# Designing a minibinder for a DUF6922 domain-containing protein

The target is a DUF6922 domain-containing protein from Ignavibacteriota.

Target sequence: MRTFTQEEKDLLSPVFWEIDIDKIDKSDFDSHKKYVIERILQYGMTEHVSWMLKNFSENDITDAVKSSRIIDRRTANYWSLHYGINKNEILCFTKQSEMSNSMF

Starting binder sequence: MLSKELKKELKKKLEELKKGMKAAYQEMVKIFKKFKNDDGSIDEDNPEFREEFYAAHNKFLDYHFAYFGVEKILKADQ

Backbone model:
Amino acid sequence: MRTFTQEEKDLLSPVFWEIDIDKIDKSDFDSHKKYVIERILQYGMTEHVSWMLKNFSENDITDAVKSSRIIDRRTANYWSLHYGINKNEILCFTKQSEMSNSMF
Amino acid sequence: MLSKELKKELKKKLEELKKGMKAAYQEMVKIFKKFKNDDGSIDEDNPEFREEFYAAHNKFLDYHFAYFGVEKILKADQ
Repeated sequence: MRTFTQEEKDLLSPVFWEIDIDKIDKSDFDSHKKYVIERILQYGMTEHVSWMLKNFSENDITDAVKSSRIIDRRTANYWSLHYGINKNEILCFTKQSEMSNSMF
Repeated sequence: MLSKELKKELKKKLEELKKGMKAAYQEMVKIFKKFKNDDGSIDEDNPEFREEFYAAHNKFLDYHFAYFGVEKILKADQ
């Protein structure tokens, strides 16, 4: 079971401003993987992105891009282009008709 | 292959974009603190919060996408 080091908590705390990073530490690293990735995809500075790339596999990251319900469309679009993900595989875009009338 | 001169200009552009990204990031954090309740929560449906935070976040994303786009060009040249 992997936990966050103090250095990692200090690095990541700015992108988790609505929750207490110490509460994340009480759960295992893998159970929060998708949430951590989603926050970095949306709000990550260069150091957060570099950390994400070192600590999660490309599959972990692309799975988060495809299946996230919380990342916005601009974020999903950028990272899908970055990784070459077909927009038809991305939940944010495949639910377009259910959201489009309210998103204007 | 990128020329030596163009590579140098793109690296300078990365630094400029990083500064803009950091400024927009700090604006988002400041807006979050402005609207944060005493218990640490945010009313995400507050229209003033939504307007201010989304504007700052869109600015952040503009810099973010430009920064990593330029970085990808530089890395592909290796």

Every structure and binding effect described here is a computed prediction, and none has been measured.

## Positions along the binder's two helices

What happens if the first step mutates the binder's lysine 22 to histidine, phenylalanine 53 to tyrosine and asparagine 58 to leucine? The starting design is the baseline, and it has no reliable placement on the target, so these residues have no known partners. The mutations are predicted to impair binding and are dropped. The variant is not reliably placed either, so contacts cannot explain why.

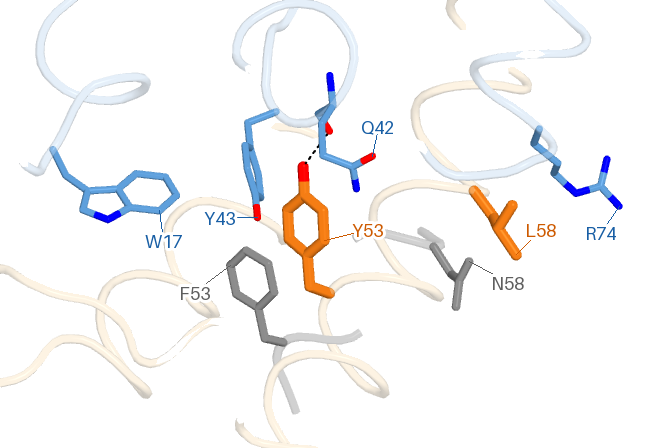
Phenylalanine 53 to tyrosine and asparagine 58 to leucine, with old side chains in gray, new ones in orange and the target's Trp17, Gln42, Tyr43 and Arg74 in blue. Dashes in these pictures mark polar contacts in a single prediction; a bond that most other predictions lack is treated as absent in the text.

What about lysine 18 to asparagine, phenylalanine 32 to methionine and leucine 61 to tyrosine? Again there are no dependable contacts to start from. The modelled interface deteriorates, and the baseline stays. The binder's position remains too uncertain to suggest a cause.

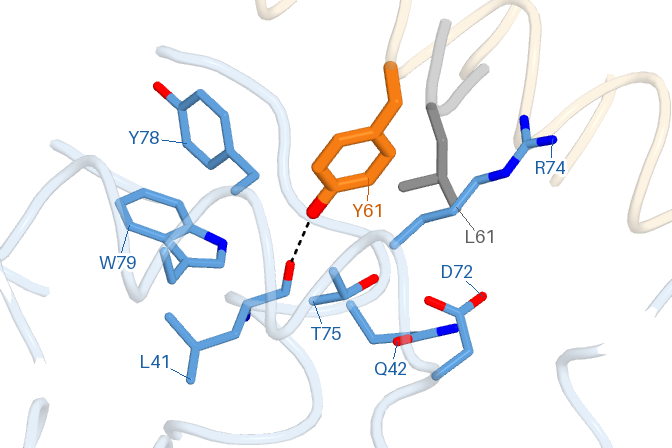
Leucine 61 to tyrosine, with the target's Asp72, Arg74, Thr75 and Tyr78.

How does the binder respond to lysine 18 to arginine and histidine 64 to arginine? Neither old residue has an established partner. The modelled interface improves greatly, and this becomes the baseline. The binder now settles into place, with Arg64 hydrogen bonding to the target's backbone at Ile40, Leu41 and Gly44, while Arg18 only grazes the target's Thr46 and Glu47. Arginine can donate hydrogen bonds to several carbonyl oxygens at once, so Arg64 is the likelier anchor, though the mutations arrive together.

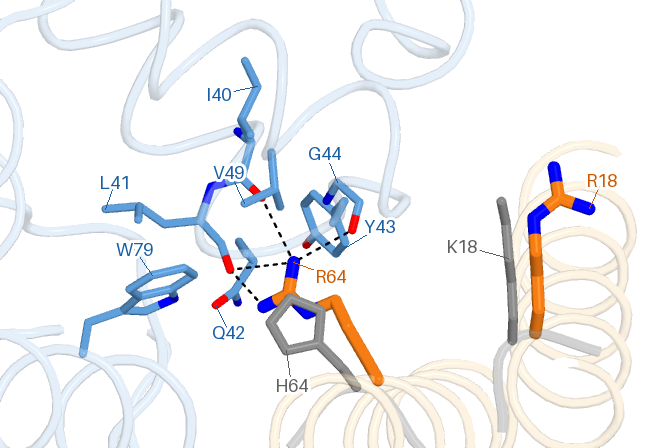
Histidine 64 to arginine and lysine 18 to arginine, with the target's Ile40, Leu41, Gly44 and Trp79.

## Around the target's Trp17, Tyr43 and Met45

What follows from phenylalanine 32 to tyrosine and phenylalanine 53 to serine? Phe32 rests against the target's Trp17 and Glu18, and Phe53 against its Trp17 and Tyr43. This step is predicted to impair binding and is set aside. Tyr32 keeps Trp17 and hydrogen bonds to Tyr43, but Ser53 makes no lasting contact. The new bond probably cannot replace a whole ring covering the target's aromatic residues.

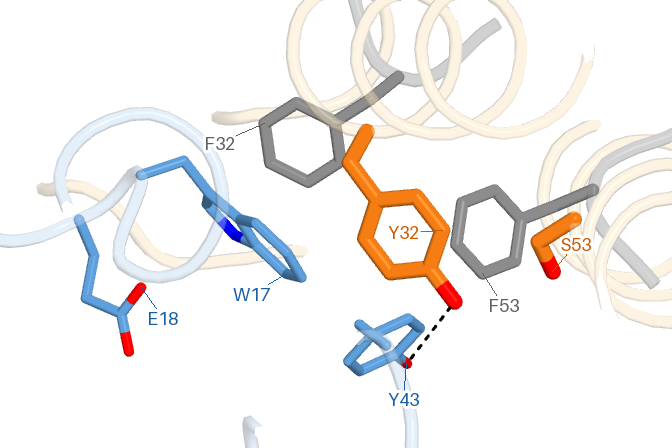
Phenylalanine 32 to tyrosine and phenylalanine 53 to serine, with the target's Trp17, Glu18 and Tyr43.

What do tyrosine 25 to proline and tyrosine 67 to tryptophan do? Tyr25 hydrogen bonds to the target's backbone at Pro14 and Val15 and lies against its Pro14, Trp17 and Met45, while Tyr67 touches its Thr46. The modelled interface deteriorates sharply, leaving the baseline in place. The binder no longer docks reliably. Proline removes the ring and hydroxyl and tends to break helices, making it the likelier cause, although tryptophan's bulk may contribute.

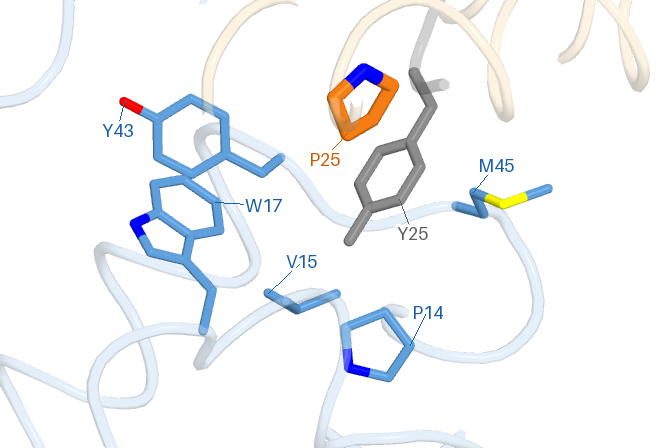
Tyrosine 25 to proline, with the target's Pro14, Val15, Trp17 and Met45.

Suppose the step is methionine 21 to alanine with arginine 64 to histidine? Met21 leans on the target's Met45 and Thr46, and Arg64 bonds to its backbone. The pair is predicted to impair binding severely and is discarded. The binder's placement becomes uncertain again even with Arg18 present. That fits an anchoring role for Arg64, but the loss of methionine's nonpolar surface could also matter.

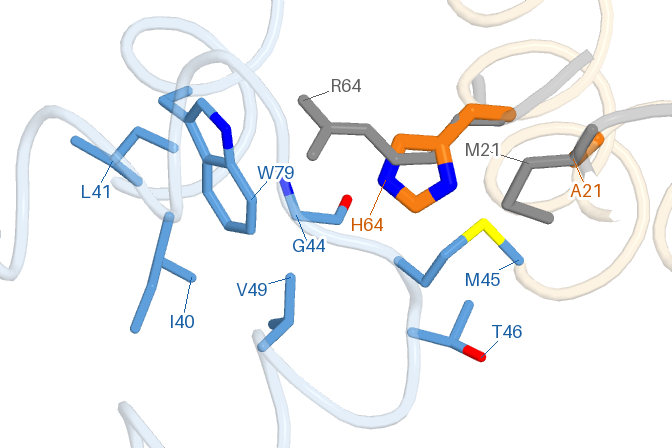
Arginine 64 to histidine and methionine 21 to alanine, with the target's Ile40, Leu41, Gly44, Met45 and Thr46.

And phenylalanine 60 to histidine with arginine 64 to methionine? Phe60 sits against the target's Tyr43, near the backbone that Arg64 holds. The modelled interface deteriorates greatly, so neither mutation is kept. Both new residues contact the target's Met45 instead. Methionine is long but cannot donate hydrogen bonds from its side chain, and histidine is more polar than phenylalanine, so both swaps probably suit their surroundings less well.

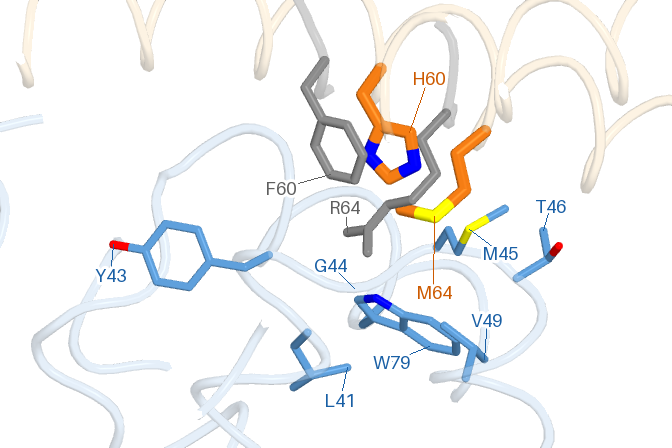
Arginine 64 to methionine and phenylalanine 60 to histidine, with the target's Leu41, Tyr43, Gly44 and Met45.

What comes of arginine 18 to tyrosine, phenylalanine 32 to isoleucine and phenylalanine 65 to leucine? Arg18 skims the target's Thr46 and Glu47, Phe32 meets its Trp17 and Glu18, and Phe65 its Arg74 and Tyr78. Together they are predicted to improve binding greatly, and all enter the baseline. Tyr18 lies against Met45 and Glu47 of the target and hydrogen bonds to Glu47, while Ile32 keeps Trp17 and Leu65 keeps Tyr78. The binder's Lys36 also reaches Trp17, and its Tyr25 shifts from the target's Pro14 toward His48. Turning a marginal contact into a close one at position 18 plausibly helps, but no mutation is tested alone.

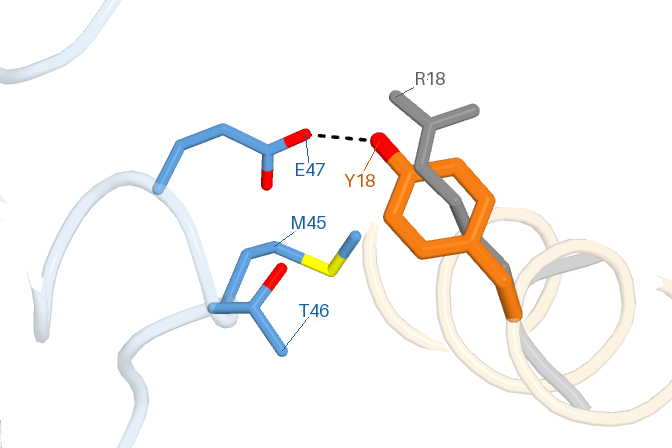
Arginine 18 to tyrosine, with the target's Met45, Thr46 and Glu47.

Where do isoleucine 32 to glutamate, isoleucine 42 to glutamate and leucine 65 to phenylalanine lead? Ile32 contacts the target's Trp17, Ile42 brushes it from a loop, and Leu65 meets the target's Tyr78. A large deterioration of the modelled interface follows, and the baseline holds. Glu32 still touches Trp17, Glu42 sits close to the target's Glu18, and Phe65 regains the target's Arg74. Charge repulsion and an acid against a nonpolar ring are plausible causes, though phenylalanine's part cannot be separated.

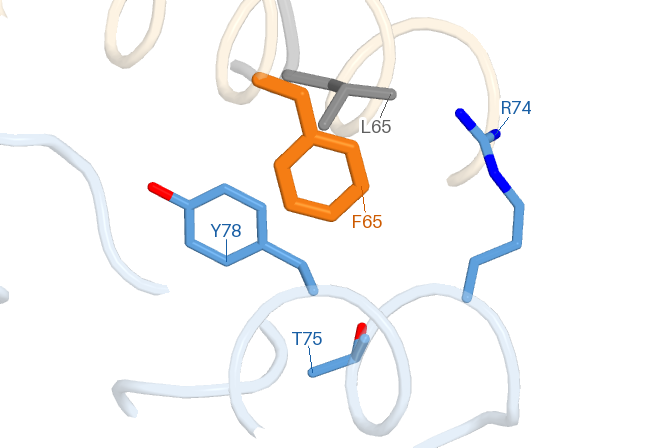
Leucine 65 to phenylalanine, with the target's Arg74, Thr75 and Tyr78.

## The second helix and the target's Arg74 and Tyr78

How do asparagine 58 to tyrosine and arginine 64 to threonine fare? Asn58 hydrogen bonds to the target's Arg74, and Arg64 to its backbone at Leu41 and Gly44. They are predicted to impair binding and are not retained. Tyr58 rests on Arg74 without the hydrogen bonds, and Thr64 hardly reaches Gly44. Threonine is polar but apparently too short to do arginine's job.

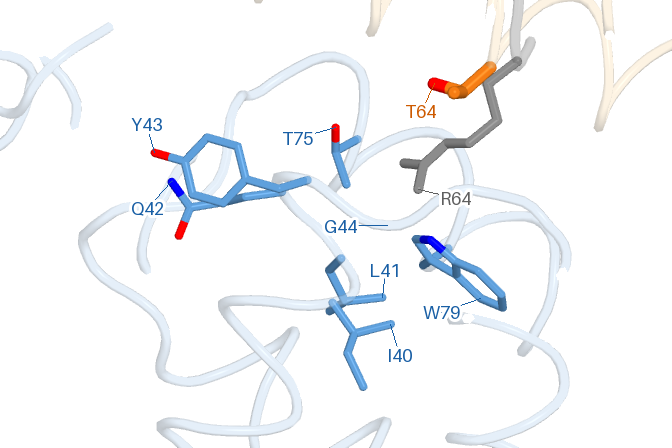
Arginine 64 to threonine, with the target's Ile40, Leu41, Gln42 and Gly44.

What is the effect of leucine 61 to glutamine and lysine 72 to aspartate? Leu61 lies against the target's Arg74, while Lys72 has no regular partner. The modelled interface improves, and both join the baseline. Gln61 hydrogen bonds to the target's Asp72 and Thr75, and the binder's own Asp72 to the target's Tyr78 and His82. The binder's Arg64 also gains a bond to the target's backbone at Gln42. Both new side chains seem to match polar neighbors, and either could account for the gain.

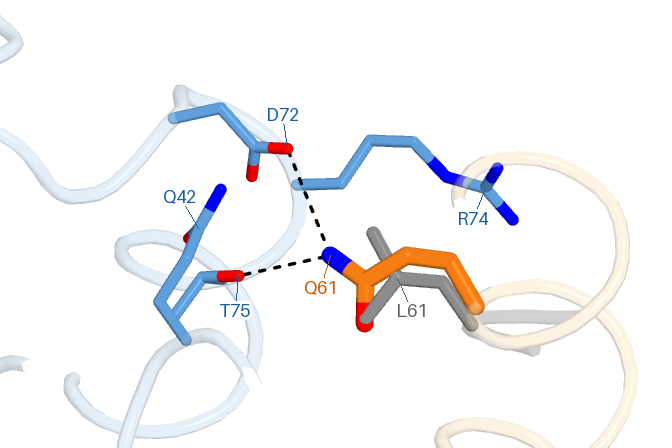
Leucine 61 to glutamine, with the target's Gln42, Asp72, Arg74 and Thr75.

What if arginine 64 to lysine is paired with leucine 65 to glutamate? Arg64 bonds to the target's backbone at Leu41, Gln42 and Gly44, and Leu65 nestles against its Arg74 and Tyr78. The step is predicted to impair binding greatly and is rejected. Lys64 keeps Leu41 and Gly44 but loses Gln42, and Glu65 forms a salt bridge with Arg74 but leaves Tyr78. Preserving a charge and adding an ion pair apparently cannot replace arginine's broad hydrogen bonding and leucine's nonpolar fit.

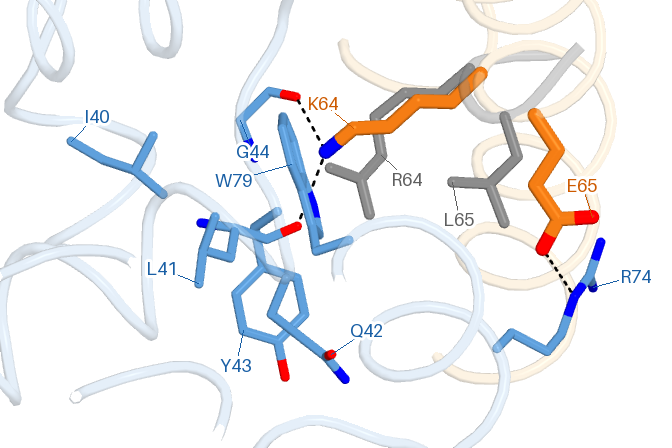
Arginine 64 to lysine and leucine 65 to glutamate, with the target's Leu41, Gln42, Gly44 and Arg74.

What about leucine 65 to glycine with glutamate 71 to threonine? Leu65 covers the target's Arg74 and Tyr78, whereas Glu71 just brushes its Thr46. The modelled interface deteriorates, and the baseline is unchanged. Neither replacement holds a contact, and the binder's Asp72 loses its bond to the target's His82. Glycine probably costs more, since it removes the side chain and makes a helix less stable.

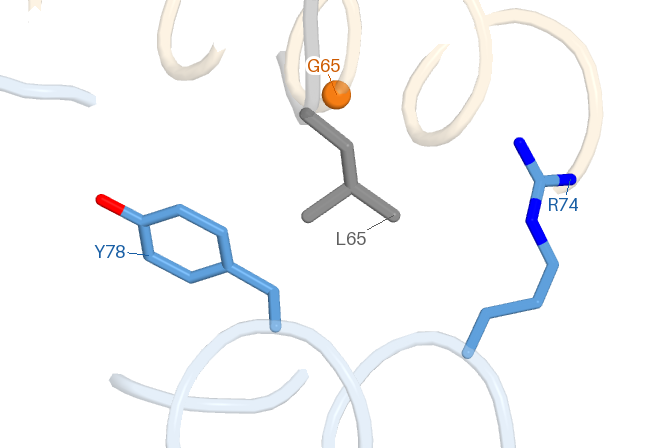
Leucine 65 to glycine, with the target's Arg74 and Tyr78.

How does the design take phenylalanine 60 to valine and phenylalanine 68 to valine? Phe60 contacts the target's Tyr43 and Met45, and Phe68 sits among its Thr46, Val49, Tyr78 and Trp79. These mutations are predicted to impair binding severely and are left behind. Val60 only grazes Tyr43 and Gly44, and Val68 retains just Tyr78. Valine is hydrophobic too, so the likely problem is its size, perhaps along with its weaker preference for helices.

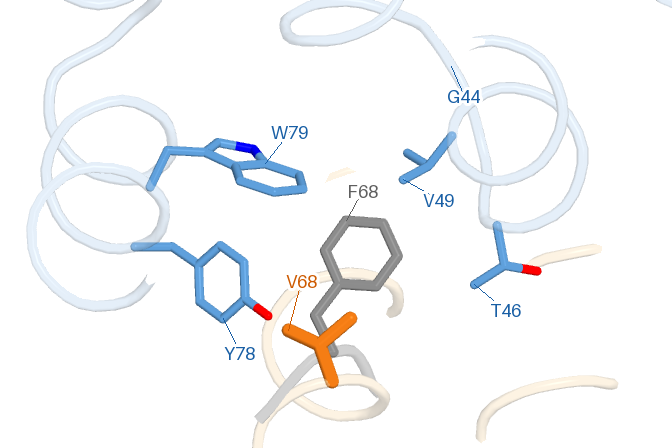
Phenylalanine 68 to valine, with the target's Thr46, Val49, Tyr78 and Trp79.

## Both helices, from the target's His48 to its Thr75

What results from tyrosine 25 to valine and histidine 57 to arginine? Tyr25 touches the target's Val15, Met45 and His48, hydrogen bonding to His48. His57 lies along the target's Gln42 and Tyr43 and bonds to the Gln42 backbone. The modelled interface deteriorates greatly, and the baseline stands. Val25 keeps only Met45, while Arg57 trades histidine's contacts for a salt bridge with the target's Asp72. That bridge seems a poor exchange for rings that supply both surface contact and hydrogen bonds.

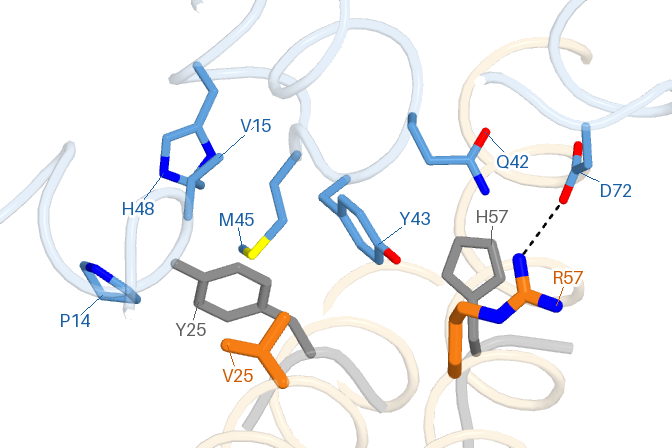
Tyrosine 25 to valine and histidine 57 to arginine, with the target's Val15, Gln42, Tyr43, Met45, His48 and Asp72.

And methionine 21 to isoleucine with tyrosine 25 to lysine? Both old residues touch the target's Met45, and Tyr25 also holds its Val15 and His48. This step is predicted to impair binding, so it is dropped. Ile21 keeps Met45, while Lys25 runs along the target's Pro14 and Met45 and bonds to its backbone at Tyr43. A flexible chain may recover only part of what tyrosine's ring and hydroxyl provide.

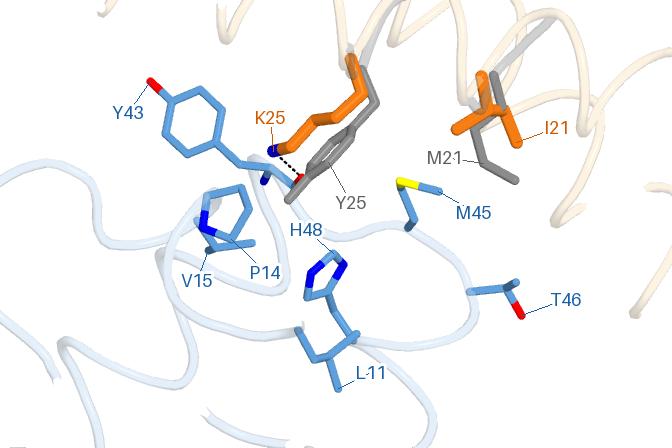
Tyrosine 25 to lysine and methionine 21 to isoleucine, with the target's Pro14, Val15, Tyr43, Met45 and His48.

What happens with phenylalanine 68 to alanine and glutamate 71 to arginine? Phe68 occupies the space between the target's Thr46, Val49, Tyr78 and Trp79, and Glu71 skims Thr46. The modelled interface deteriorates, and the baseline remains. Ala68 touches only Tyr78, and Arg71 scarcely meets the target's Tyr78 and His82. The missing ring is the likely cause. The decline is smaller than in the double valine step, hinting that position 60 matters there too.

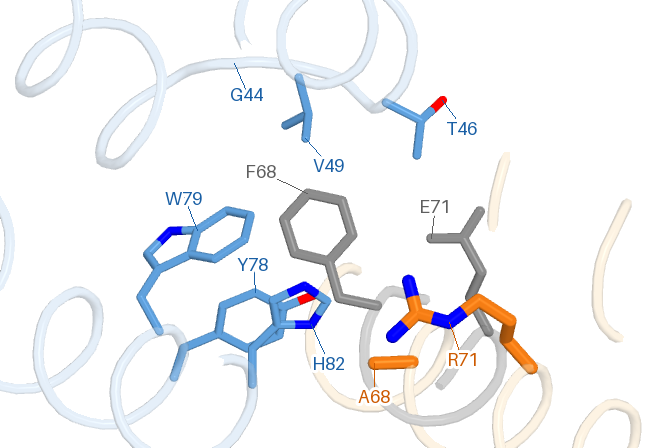
Phenylalanine 68 to alanine and glutamate 71 to arginine, with the target's Thr46, Val49, Tyr78, Trp79 and His82.

How about asparagine 58 to alanine, glutamine 61 to methionine and tyrosine 67 to glutamate? Asn58 now only brushes the target's Arg74, Gln61 bonds to its Asp72 and Thr75, and Tyr67 rests on its Thr46. The combination is predicted to impair binding and is not adopted. Ala58 still grazes Arg74, Met61 lies against Arg74 and Thr75 without hydrogen bonding, and Glu67 hardly touches Thr46. The lost bonds and the lost ring may both contribute.

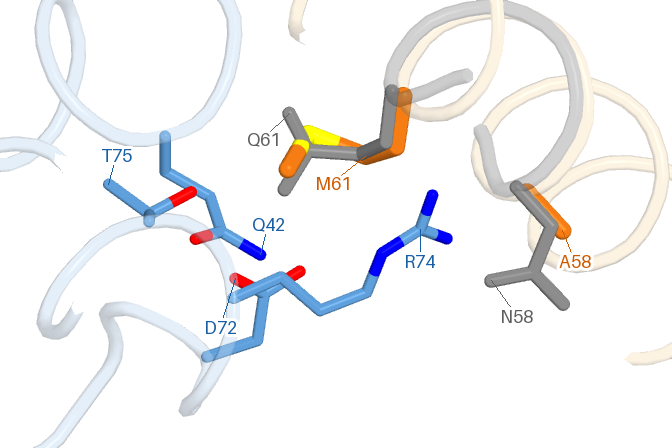
Glutamine 61 to methionine and asparagine 58 to alanine, with the target's Asp72, Arg74 and Thr75.

What do arginine 50 to isoleucine and glutamine 61 to tyrosine bring? Arg50 makes glancing contact with the target's Met103, and Gln61 hydrogen bonds to its Asp72 and Thr75. The modelled interface deteriorates sharply, and neither is kept. Ile50 has no stable partner, and Tyr61 presses against the target's Asp72 and Arg74 without glutamine's bonds. The binder's Tyr25 also loses its bond to the target's His48. A bulky ring at this polar spot may shift the whole binder, though a cost at position 50 cannot be excluded.

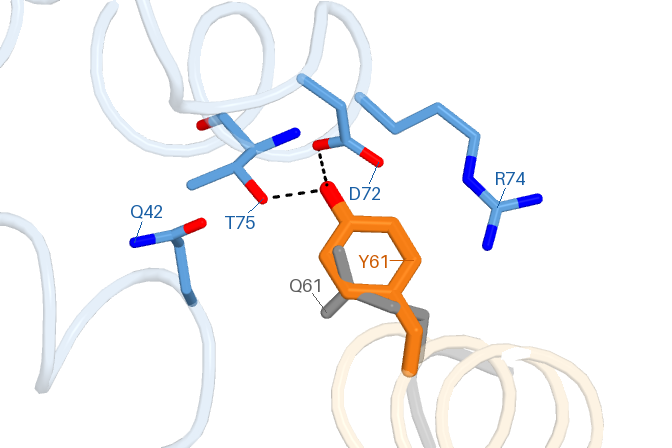
Glutamine 61 to tyrosine, with the target's Gln42, Asp72, Arg74 and Thr75.

## The whole interface

The best design is the baseline reached with leucine 61 to glutamine and lysine 72 to aspartate, which also carries Tyr18, Ile32, Arg64 and Leu65. Its modelled interface is confidently placed and greatly improved over the start.

Final binder sequence: MLSKELKKELKKKLEELYKGMKAAYQEMVKIIKKFKNDDGSIDEDNPEFREEFYAAHNKFQDYRLAYFGVEDILKADQ

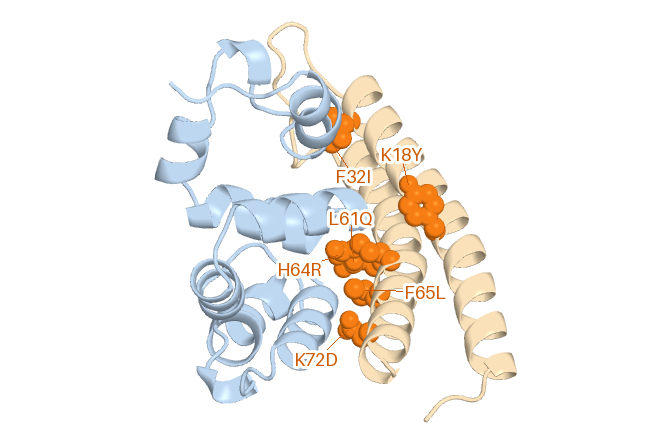
The final complex, with the target in pale blue, the binder in pale orange and side chains that differ from the start as orange spheres.

What does this target want from a binder? Since mutations always come in groups, each position's role is an inference. The predictions favor arginine at binder position 64, bonding to the target's backbone at Leu41, Gln42 and Gly44. Around it they favor large nonpolar side chains: Phe53 and Phe60 against the target's Tyr43, Leu65 against its Arg74 and Tyr78, and Phe68 among its Thr46, Val49, Tyr78 and Trp79.

On the first helix, they favor tyrosines at 18 and 25, which combine ring contact with hydrogen bonds to the target's Glu47 and His48 respectively, and a nonpolar residue such as Ile32 against its Trp17. Along the second helix, they favor well-matched polar groups: His57 for the target's Gln42 backbone, Gln61 for its Asp72 and Thr75, and aspartate at binder position 72 for its Tyr78 and His82.

The predictions argue against replacing Arg64, shrinking the aromatic residues at 25, 53, 60 and 68, putting proline or glycine at helical contacts, adding acids near the target's Trp17 and Glu18, and giving up a close fit to gain a salt bridge.